# Side-chain edits in a nanobody against membrane-anchored ubiquitin-fold protein 2

The target was membrane-anchored ubiquitin-fold protein 2 from Poaceae.

Target sequence: MASGGGGGGGMEAVEVRFRLDDGSDIGPSMHDQATTVTALKEFVLARWPQGKEIAPRTVNDVTIINAGQVLENNRTLAESRNLAAESPEGPITMHVVVRRSRPERRVKQPPKARPPERIGCGCTIL

Starting nanobody, numbered sequentially rather than by an antibody scheme: QVQLVESGGGLVQPGGSLRLSCAASGYTFDDYLMNWVRQPPGKGLEWVSGITQLGLYKTYADSVEGRFTIIRDNDKKMVYLQMTSLKTEDTAVYYCAREKYGGPPRTVSGLDVEGQGTQVTVSS

Co-folded model of the target and the binder:
Amino acid sequence: MASGGGGGGGMEAVEVRFRLDDGSDIGPSMHDQATTVTALKEFVLARWPQGKEIAPRTVNDVTIINAGQVLENNRTLAESRNLAAESPEGPITMHVVVRRSRPERRVKQPPKARPPERIGCGCTIL
Amino acid sequence: QVQLVESGGGLVQPGGSLRLSCAASGYTFDDYLMNWVRQPPGKGLEWVSGITQLGLYKTYADSVEGRFTIIRDNDKKMVYLQMTSLKTEDTAVYYCAREKYGGPPRTVSGLDVEGQGTQVTVSS
């Protein structure tokens, strides 16, 4: 029996398009309105397109913006919609911003970055 | 130092099941999407499956979808590959791998393959 199952029987899934900074899209795709913003970010990670210069690695690398508002991880898709701003006939377009910095790794300085020892004398004047 | 240690391979008949394990250490496991790749005899590596940090989304190569399930346990720093309905073409050395920062998703070239792997042989 499919009716009433899943707890969301009275609330239809909605179609969302995730637009990236380069104008390309992830989706459009259907999402239950009880889906959390965290789960939407995980979806973006799972469907990140091939061939991009960077790919986000964590949820914290992904920001989703809808109707000018940054979406909060603990909110649902339902809570994050702006019905007054939505087109009645198209997917909801949300914008994705990805943190562009590379992870900085501590680079060991080569030993020669310290003041050089004099070669040939074999002594260090203290 | 990153370590990925695969286990659970073996000899199994076609139609059989097997569960592979991958123990991760030496890095912040929860910060990475994790993947399985495999190397069939005499062939290059091929991507098999991936899973997001929280495990909410899973991806599969067409050849294994519906038969394999990737699972992660972030508390234990483990990734698993549950394989069912095994076929002779699934014979390979299997590796787990984490995604490189900025690398292409769902491809071998986007992955750091660091372990020794675990041999799976499907033969009657």

All structures and outcomes described here were predicted by computation, and none was measured in an experiment.

## CDR3 and the target loop

Step 1 was p.Pro105Ser, in the binder's third complementarity-determining region (CDR3). The proline rested against target Trp48, Pro49 and Gln50, and its backbone formed a hydrogen bond to Gln50. The variant ranked lower than the start, which remained the running best. It could not be placed reliably on the target. In this setting, the proline ring probably supplied packing that a small, polar serine could not replace.

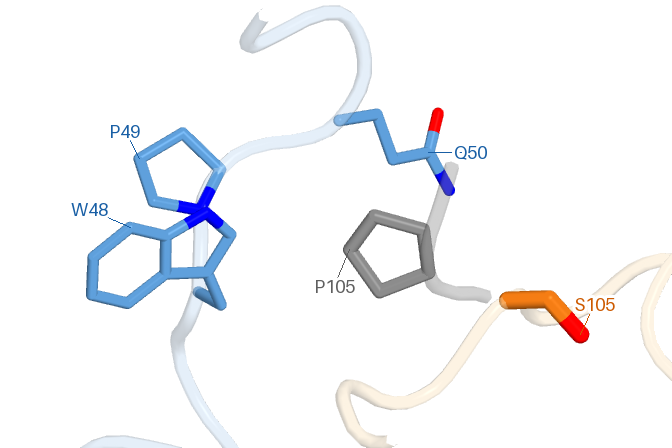
The p.Pro105Ser edit beside target Trp48, Pro49 and Gln50, with the old side chain in gray, the new one in orange and target residues in blue. Here and below, any dashes link polar atoms that lie close in one sampled model; some don't hold up in repeat predictions, and the text doesn't count them.

Step 2, p.Tyr101Asn, replaced a binder ring that lay against target Arg57 and Pro103. This design ranked lower and was set aside. No dependable binding geometry emerged, perhaps because asparagine lacks the broad face that an aromatic ring offers to arginine.

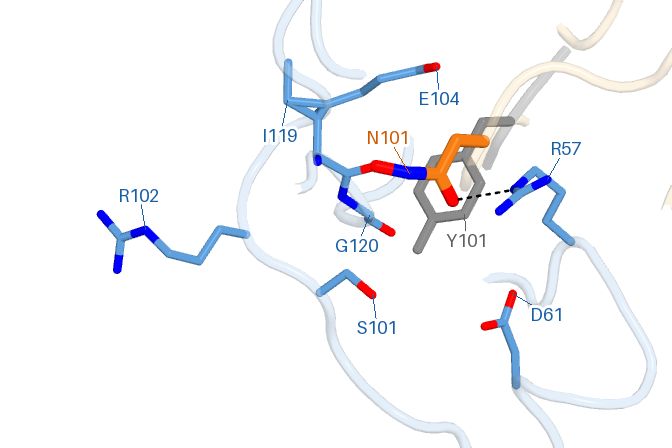
The p.Tyr101Asn edit, with target residues including Arg57, Asp61 and Arg102.

Step 3, p.Tyr101Phe, changed the same tyrosine beside target Arg57 and Pro103. The variant ranked higher and became the running best. In a shifted pose, Phe101 lay along target Ala55, Pro56 and Arg57. Binder Asp31 reached Arg57 as binder Tyr32 lost it, and binder Leu54 met target Val59. Binder Gln53 left target Thr58 and moved its hydrogen bond from the backbone of Val59 to that of Arg57. Together with step 2, this suggested that the target loop suited an aromatic ring, preferably without a hydroxyl.

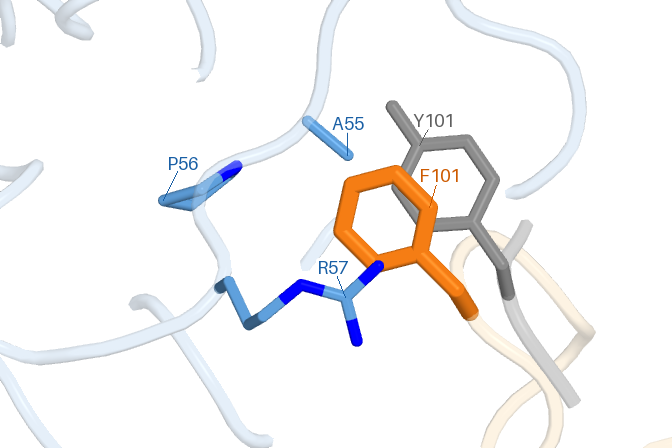
The p.Tyr101Phe edit beside target Ala55, Pro56 and Arg57, with the old binder laid onto the new pose.

## In and around the helix contacts

Step 4 was p.Leu56Ile/p.Arg106Asn. Binder Leu56, in CDR2, touched Thr38, Ala39 and Glu42 of the target helix and formed a backbone hydrogen bond to Glu42. Binder Arg106 lay against target Arg47, bringing two positive charges together. The pair ranked far lower and was dropped. With no reliable model of the complex, neither edit could be blamed alone. Any relief of charge repulsion may have been outweighed by lost packing or a poor fit of the β-branched isoleucine.

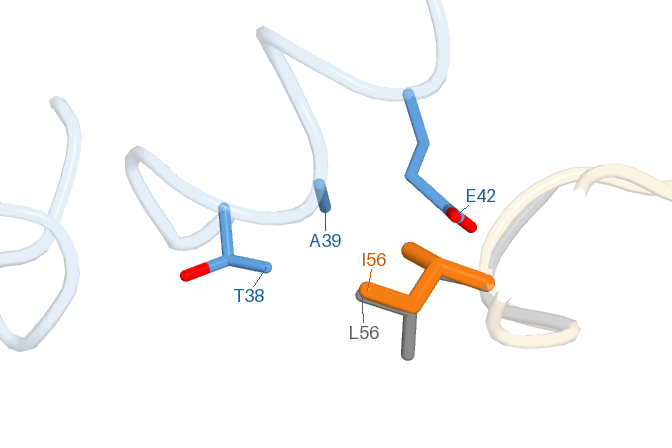
The p.Leu56Ile edit beside target Thr38, Ala39 and Glu42, with the variant laid onto the earlier pose.

Step 5, p.Pro104Phe, altered a binder proline that contacted target Gln50. It ranked far below the running best and was not kept. The binder's position became uncertain. Exchanging proline for phenylalanine both frees the backbone and adds bulk, which the surrounding residues may not have accommodated.

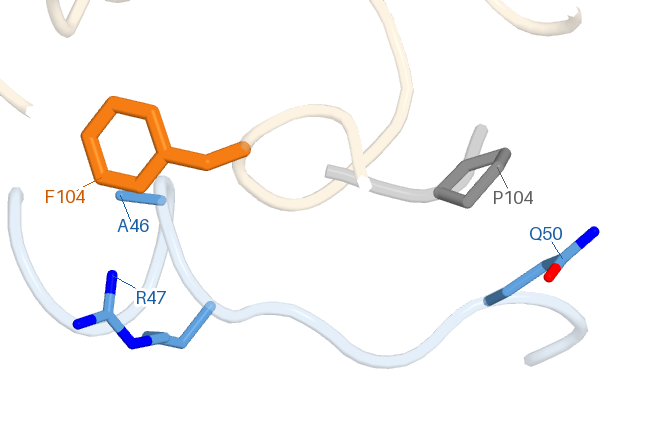
The p.Pro104Phe edit near target Ala46, Arg47 and Gln50, with the variant laid onto the earlier pose.

Step 6 was p.Leu33Met/p.Pro104Phe. Binder Leu33 touched target Ala46, and binder Pro104 touched target Gln50. The combination ranked higher, and both edits were carried forward. The binder adopted a different pose, with Met33 against target Leu45 and Ala46. Phe104 also met Ala46, and their backbones formed a hydrogen bond. Unlike proline, phenylalanine has a backbone NH available for such bonds.

Because steps 5 and 6 differed only at position 33, methionine accounted for the difference when Phe104 was present. Its flexible, unbranched chain may have let the ring settle against the helix. Whether it would have helped alone was not tested.

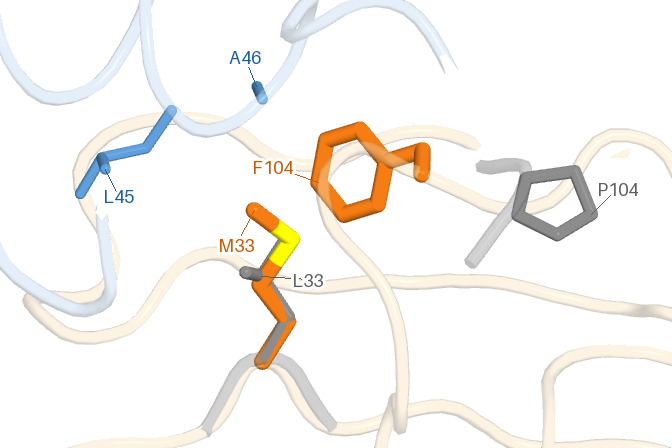
The p.Leu33Met/p.Pro104Phe edits beside target Leu45 and Ala46, with the old binder laid onto the new pose.

In step 7, p.Leu54Ile changed a binder leucine that touched target Glu42 and Val59 and bonded to Glu42 through its backbone. The result ranked far lower, so leucine stayed. The pose shifted, and Ile54 kept both interactions with Glu42 but lost Val59. Moving the branch closer to the backbone apparently cost the side chain its fit against that hydrophobic partner.

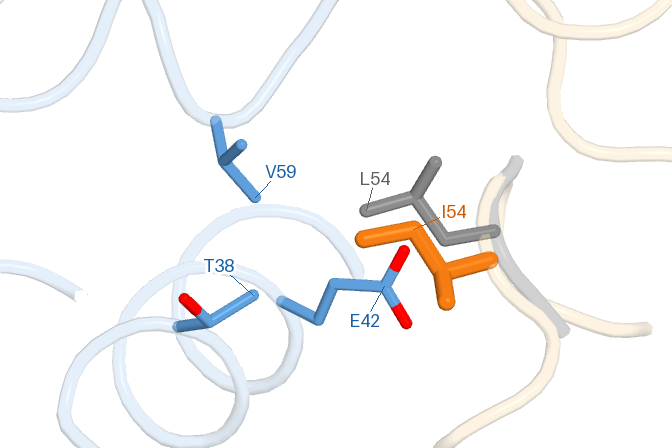
The p.Leu54Ile edit with target Thr38, Glu42 and Val59.

Step 8, p.Tyr27Phe, removed a hydroxyl from a CDR1 residue that had no consistent contact with the target. The two designs ranked about level, and the running best was retained. Phe27 likewise found no lasting partner, although the pose shifted and a backbone hydrogen bond between binder Gly103 and target Leu45 disappeared. The hydroxyl probably mattered little because it lay outside the interface.

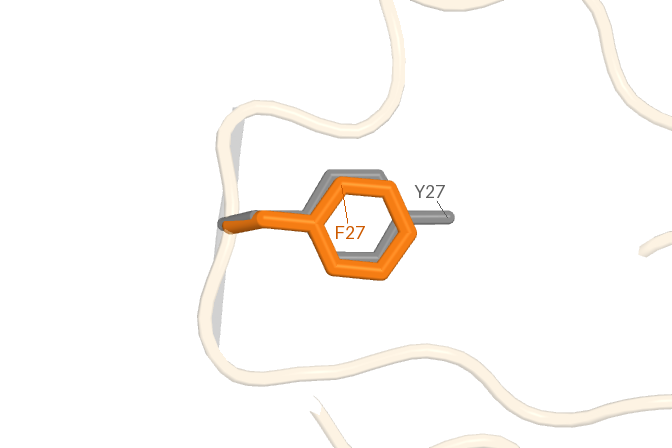
The p.Tyr27Phe edit, with the old binder laid onto the new pose and no target residue near enough to draw.

Step 9 was p.Thr52His/p.Tyr57Phe. Binder Thr52 formed a hydrogen bond to target Glu42 and touched Ala46, while binder Tyr57 covered target Ala39, Glu42 and Phe43. Ranking far lower, the variant was discarded. Its contacts could not be assigned with confidence. Histidine may have been too large for the threonine's place, or the tyrosine hydroxyl may have mattered, but the paired edits could not separate these possibilities.

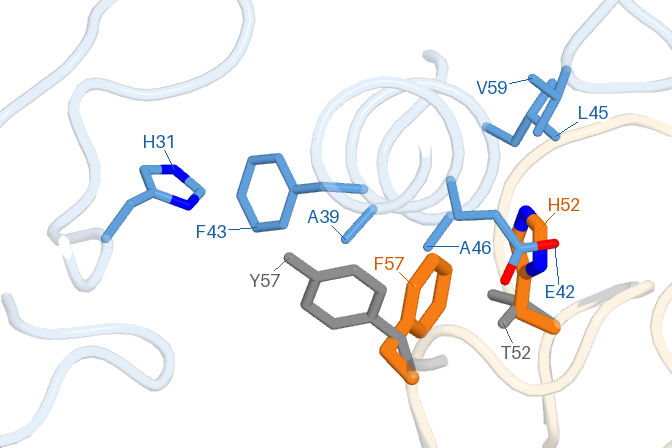
The p.Thr52His/p.Tyr57Phe edits near target Ala39, Glu42, Phe43 and Ala46, with the variant laid onto the earlier pose.

Step 10, p.Leu54Arg, put a positive charge where the binder's leucine touched target Glu42 and Val59. This variant ranked far lower and was dropped. Arginine can pair with glutamate, but no trustworthy pose was found. As in step 7, the likely need was for a hydrophobic side chain shaped to meet Val59.

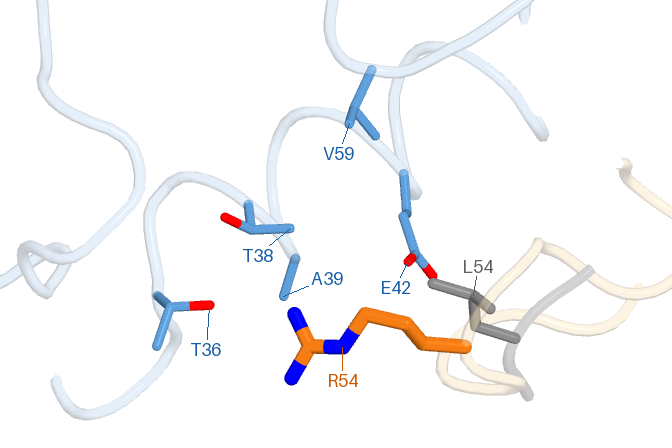
The p.Leu54Arg edit, with target residues including Thr38, Glu42 and Val59.

## CDR1 and target Arg57

Step 11 was p.Asp31Asn, at a binder aspartate lying against target Arg57 and Thr58. The design ranked far lower, and aspartate was retained. The prediction gave no well-defined complex. Since asparagine keeps roughly the same size but loses the negative charge, attraction to Arg57 was a plausible role for Asp31, although no salt bridge had been identified.

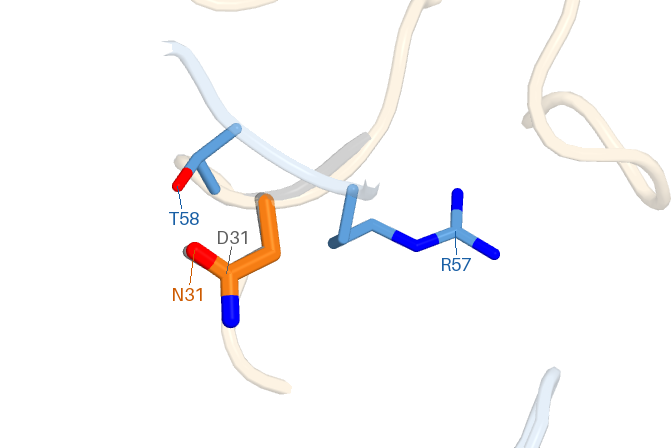
The p.Asp31Asn edit beside target Arg57 and Thr58, with the variant laid onto the earlier pose.

Step 12 was p.Tyr32Ile/p.Arg106Asn. In the running best, binder Tyr32 once more leaned on target Arg57, whereas binder Arg106 only grazed target Gln50. The pair ranked far lower and was not carried forward. The binder could not be positioned reliably. Loss of the ring against Arg57 was one possible cause, though the edit at position 106 could also have contributed.

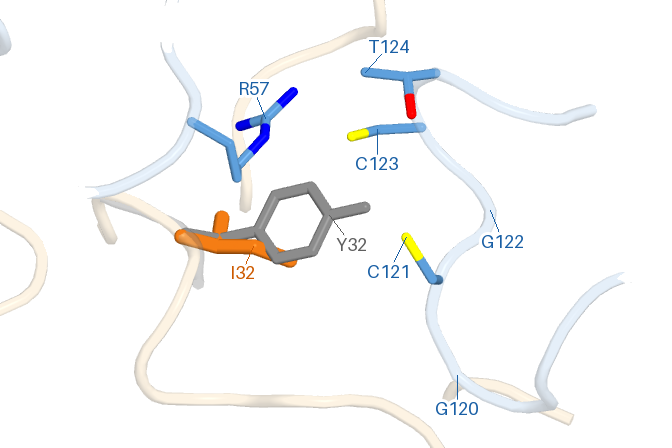
The p.Tyr32Ile edit near target Arg57 and Gly120 to Thr124, with the variant laid onto the earlier pose.

Step 13, p.Tyr32Leu, changed only the tyrosine beside target Arg57. It ranked far below the running best, which stood. Again the binding geometry was unresolved. Hydrophobic bulk alone seemed insufficient here, perhaps because a flat aromatic ring can interact with arginine's charged group in a way that leucine and isoleucine cannot.

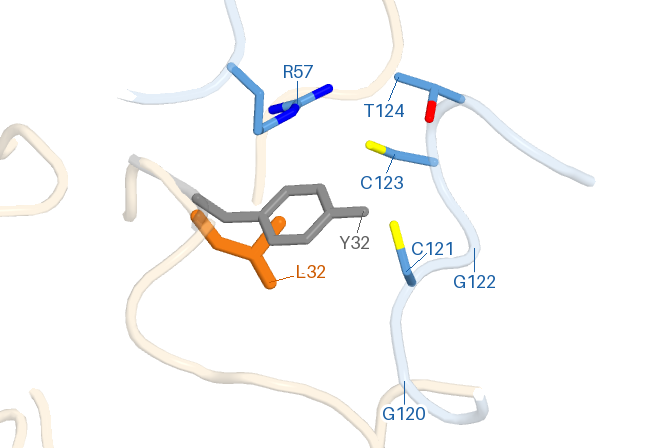
The p.Tyr32Leu edit near target Arg57 and Gly120 to Thr124, with the variant laid onto the earlier pose.

## Target Gln50 and the flanking contacts

Step 14 applied p.Pro105Ser to the running best, in which binder Pro105 made only glancing contact with target Gln50. The variant ranked far higher and became the running best. Ser105 itself still only brushed Gln50, but the pose shifted. The backbone of binder Gly103 gained a hydrogen bond to Gln50, while binder Met33 lost contact with target Ala46.

The same edit had ranked lower in step 1, when the proline lay closely against the target. After the edits at positions 33, 101 and 104, there was little of that packing left to lose, and serine's freer backbone may have let CDR3 form the new bond.

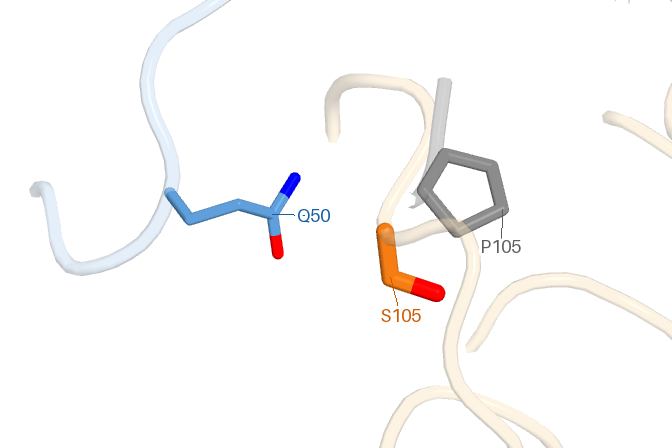
The p.Pro105Ser edit with target Gln50.

Step 15 was p.Asp31Val/p.Leu54Tyr. Binder Asp31 touched target Arg57 and Thr58, and binder Leu54 met target Glu42 and Val59, with its backbone bonded to Glu42. Together the edits ranked far lower, and neither was kept. No credible pose resulted. Losing the charge at position 31 and the leucine shape at 54 could each have contributed, as the earlier single edits suggested.

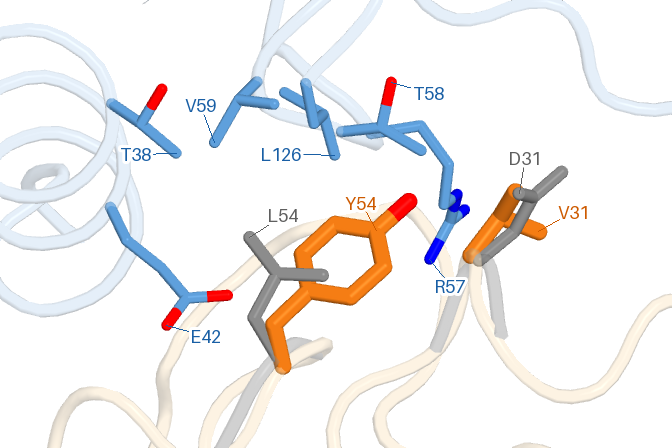
The p.Asp31Val/p.Leu54Tyr edits near target Glu42, Arg57, Thr58 and Val59, with the variant laid onto the earlier pose.

Step 16 was p.Tyr57Phe/p.Phe104Pro. Binder Tyr57 formed a hydrogen bond to the backbone of target Ala39 and rested on target Glu42 and Phe43. Binder Phe104 touched target Ala46 and shared a backbone hydrogen bond with it. The variant ranked far lower, leaving the running best unchanged. Its placement was uncertain. Removing the hydroxyl at position 57 and both the ring and backbone NH at 104 may have loosened two holds on the helix, although their separate costs were unknown.

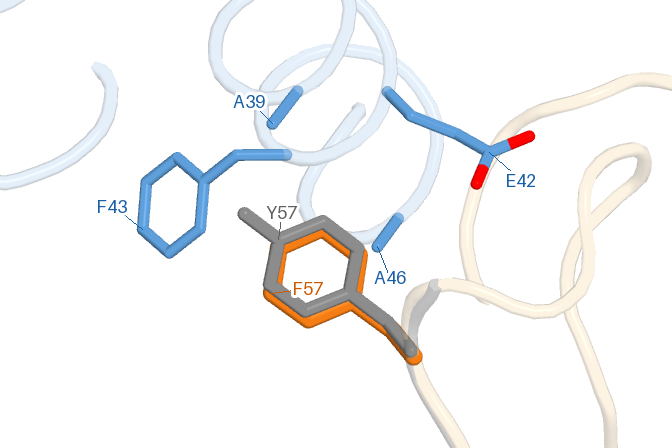
The p.Tyr57Phe edit beside target Ala39, Glu42, Phe43 and Ala46, with the variant laid onto the earlier pose.

## The interface as a whole

The best design overall came from step 14 and carried p.Leu33Met/p.Tyr101Phe/p.Pro104Phe/p.Pro105Ser. It ranked far higher than the start, and its interface was predicted with confidence.

Final sequence: QVQLVESGGGLVQPGGSLRLSCAASGYTFDDYMMNWVRQPPGKGLEWVSGITQLGLYKTYADSVEGRFTIIRDNDKKMVYLQMTSLKTEDTAVYYCAREKFGGFSRTVSGLDVEGQGTQVTVSS

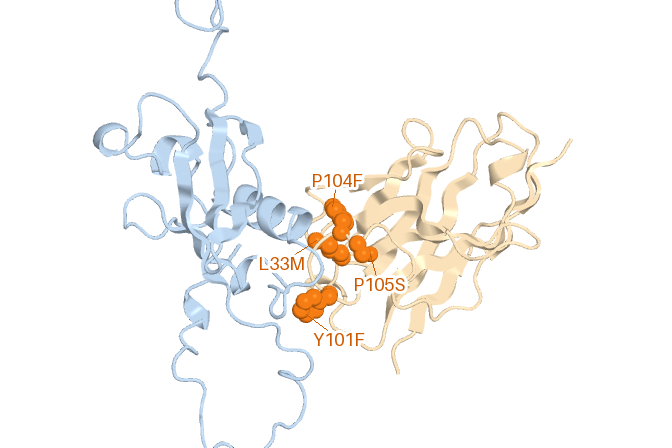
The final complex, with the target in pale blue, the binder in pale orange and side chains that differ from the start as orange spheres.

Along the target helix, the predictions favored a binder that surrounded Glu42 with hydrogen bonds, from the side chain of binder Thr52 and the backbones of binder Gln53, Leu54 and Leu56. Leucine was preferred at position 54, where it reached target Val59. Binder Tyr57 added a ring against the helix and a bond to target Ala39, although positions 52, 56 and 57 were edited only in pairs.

Around target Arg57, they favored a negative charge at binder position 31 and tyrosine at 32. Phenylalanine was the best residue tried at 101, even though it was not among the final contacts. Near target Leu45, Ala46 and Gln50, they favored flexible Met33 together with aromatic Phe104 in the binder, and serine at 105 in that background. The backbones of binder Gly102, Gly103 and Phe104 supplied the hydrogen bonds there.

The predictions argued against isoleucine or arginine at binder position 54, a neutral residue at 31, an aliphatic one at 32 and asparagine at 101. They also argued against treating the CDR3 edits as independent, since Phe104 ranked far lower without Met33, and Ser105 ranked lower while the proline it replaced still lay closely against the target.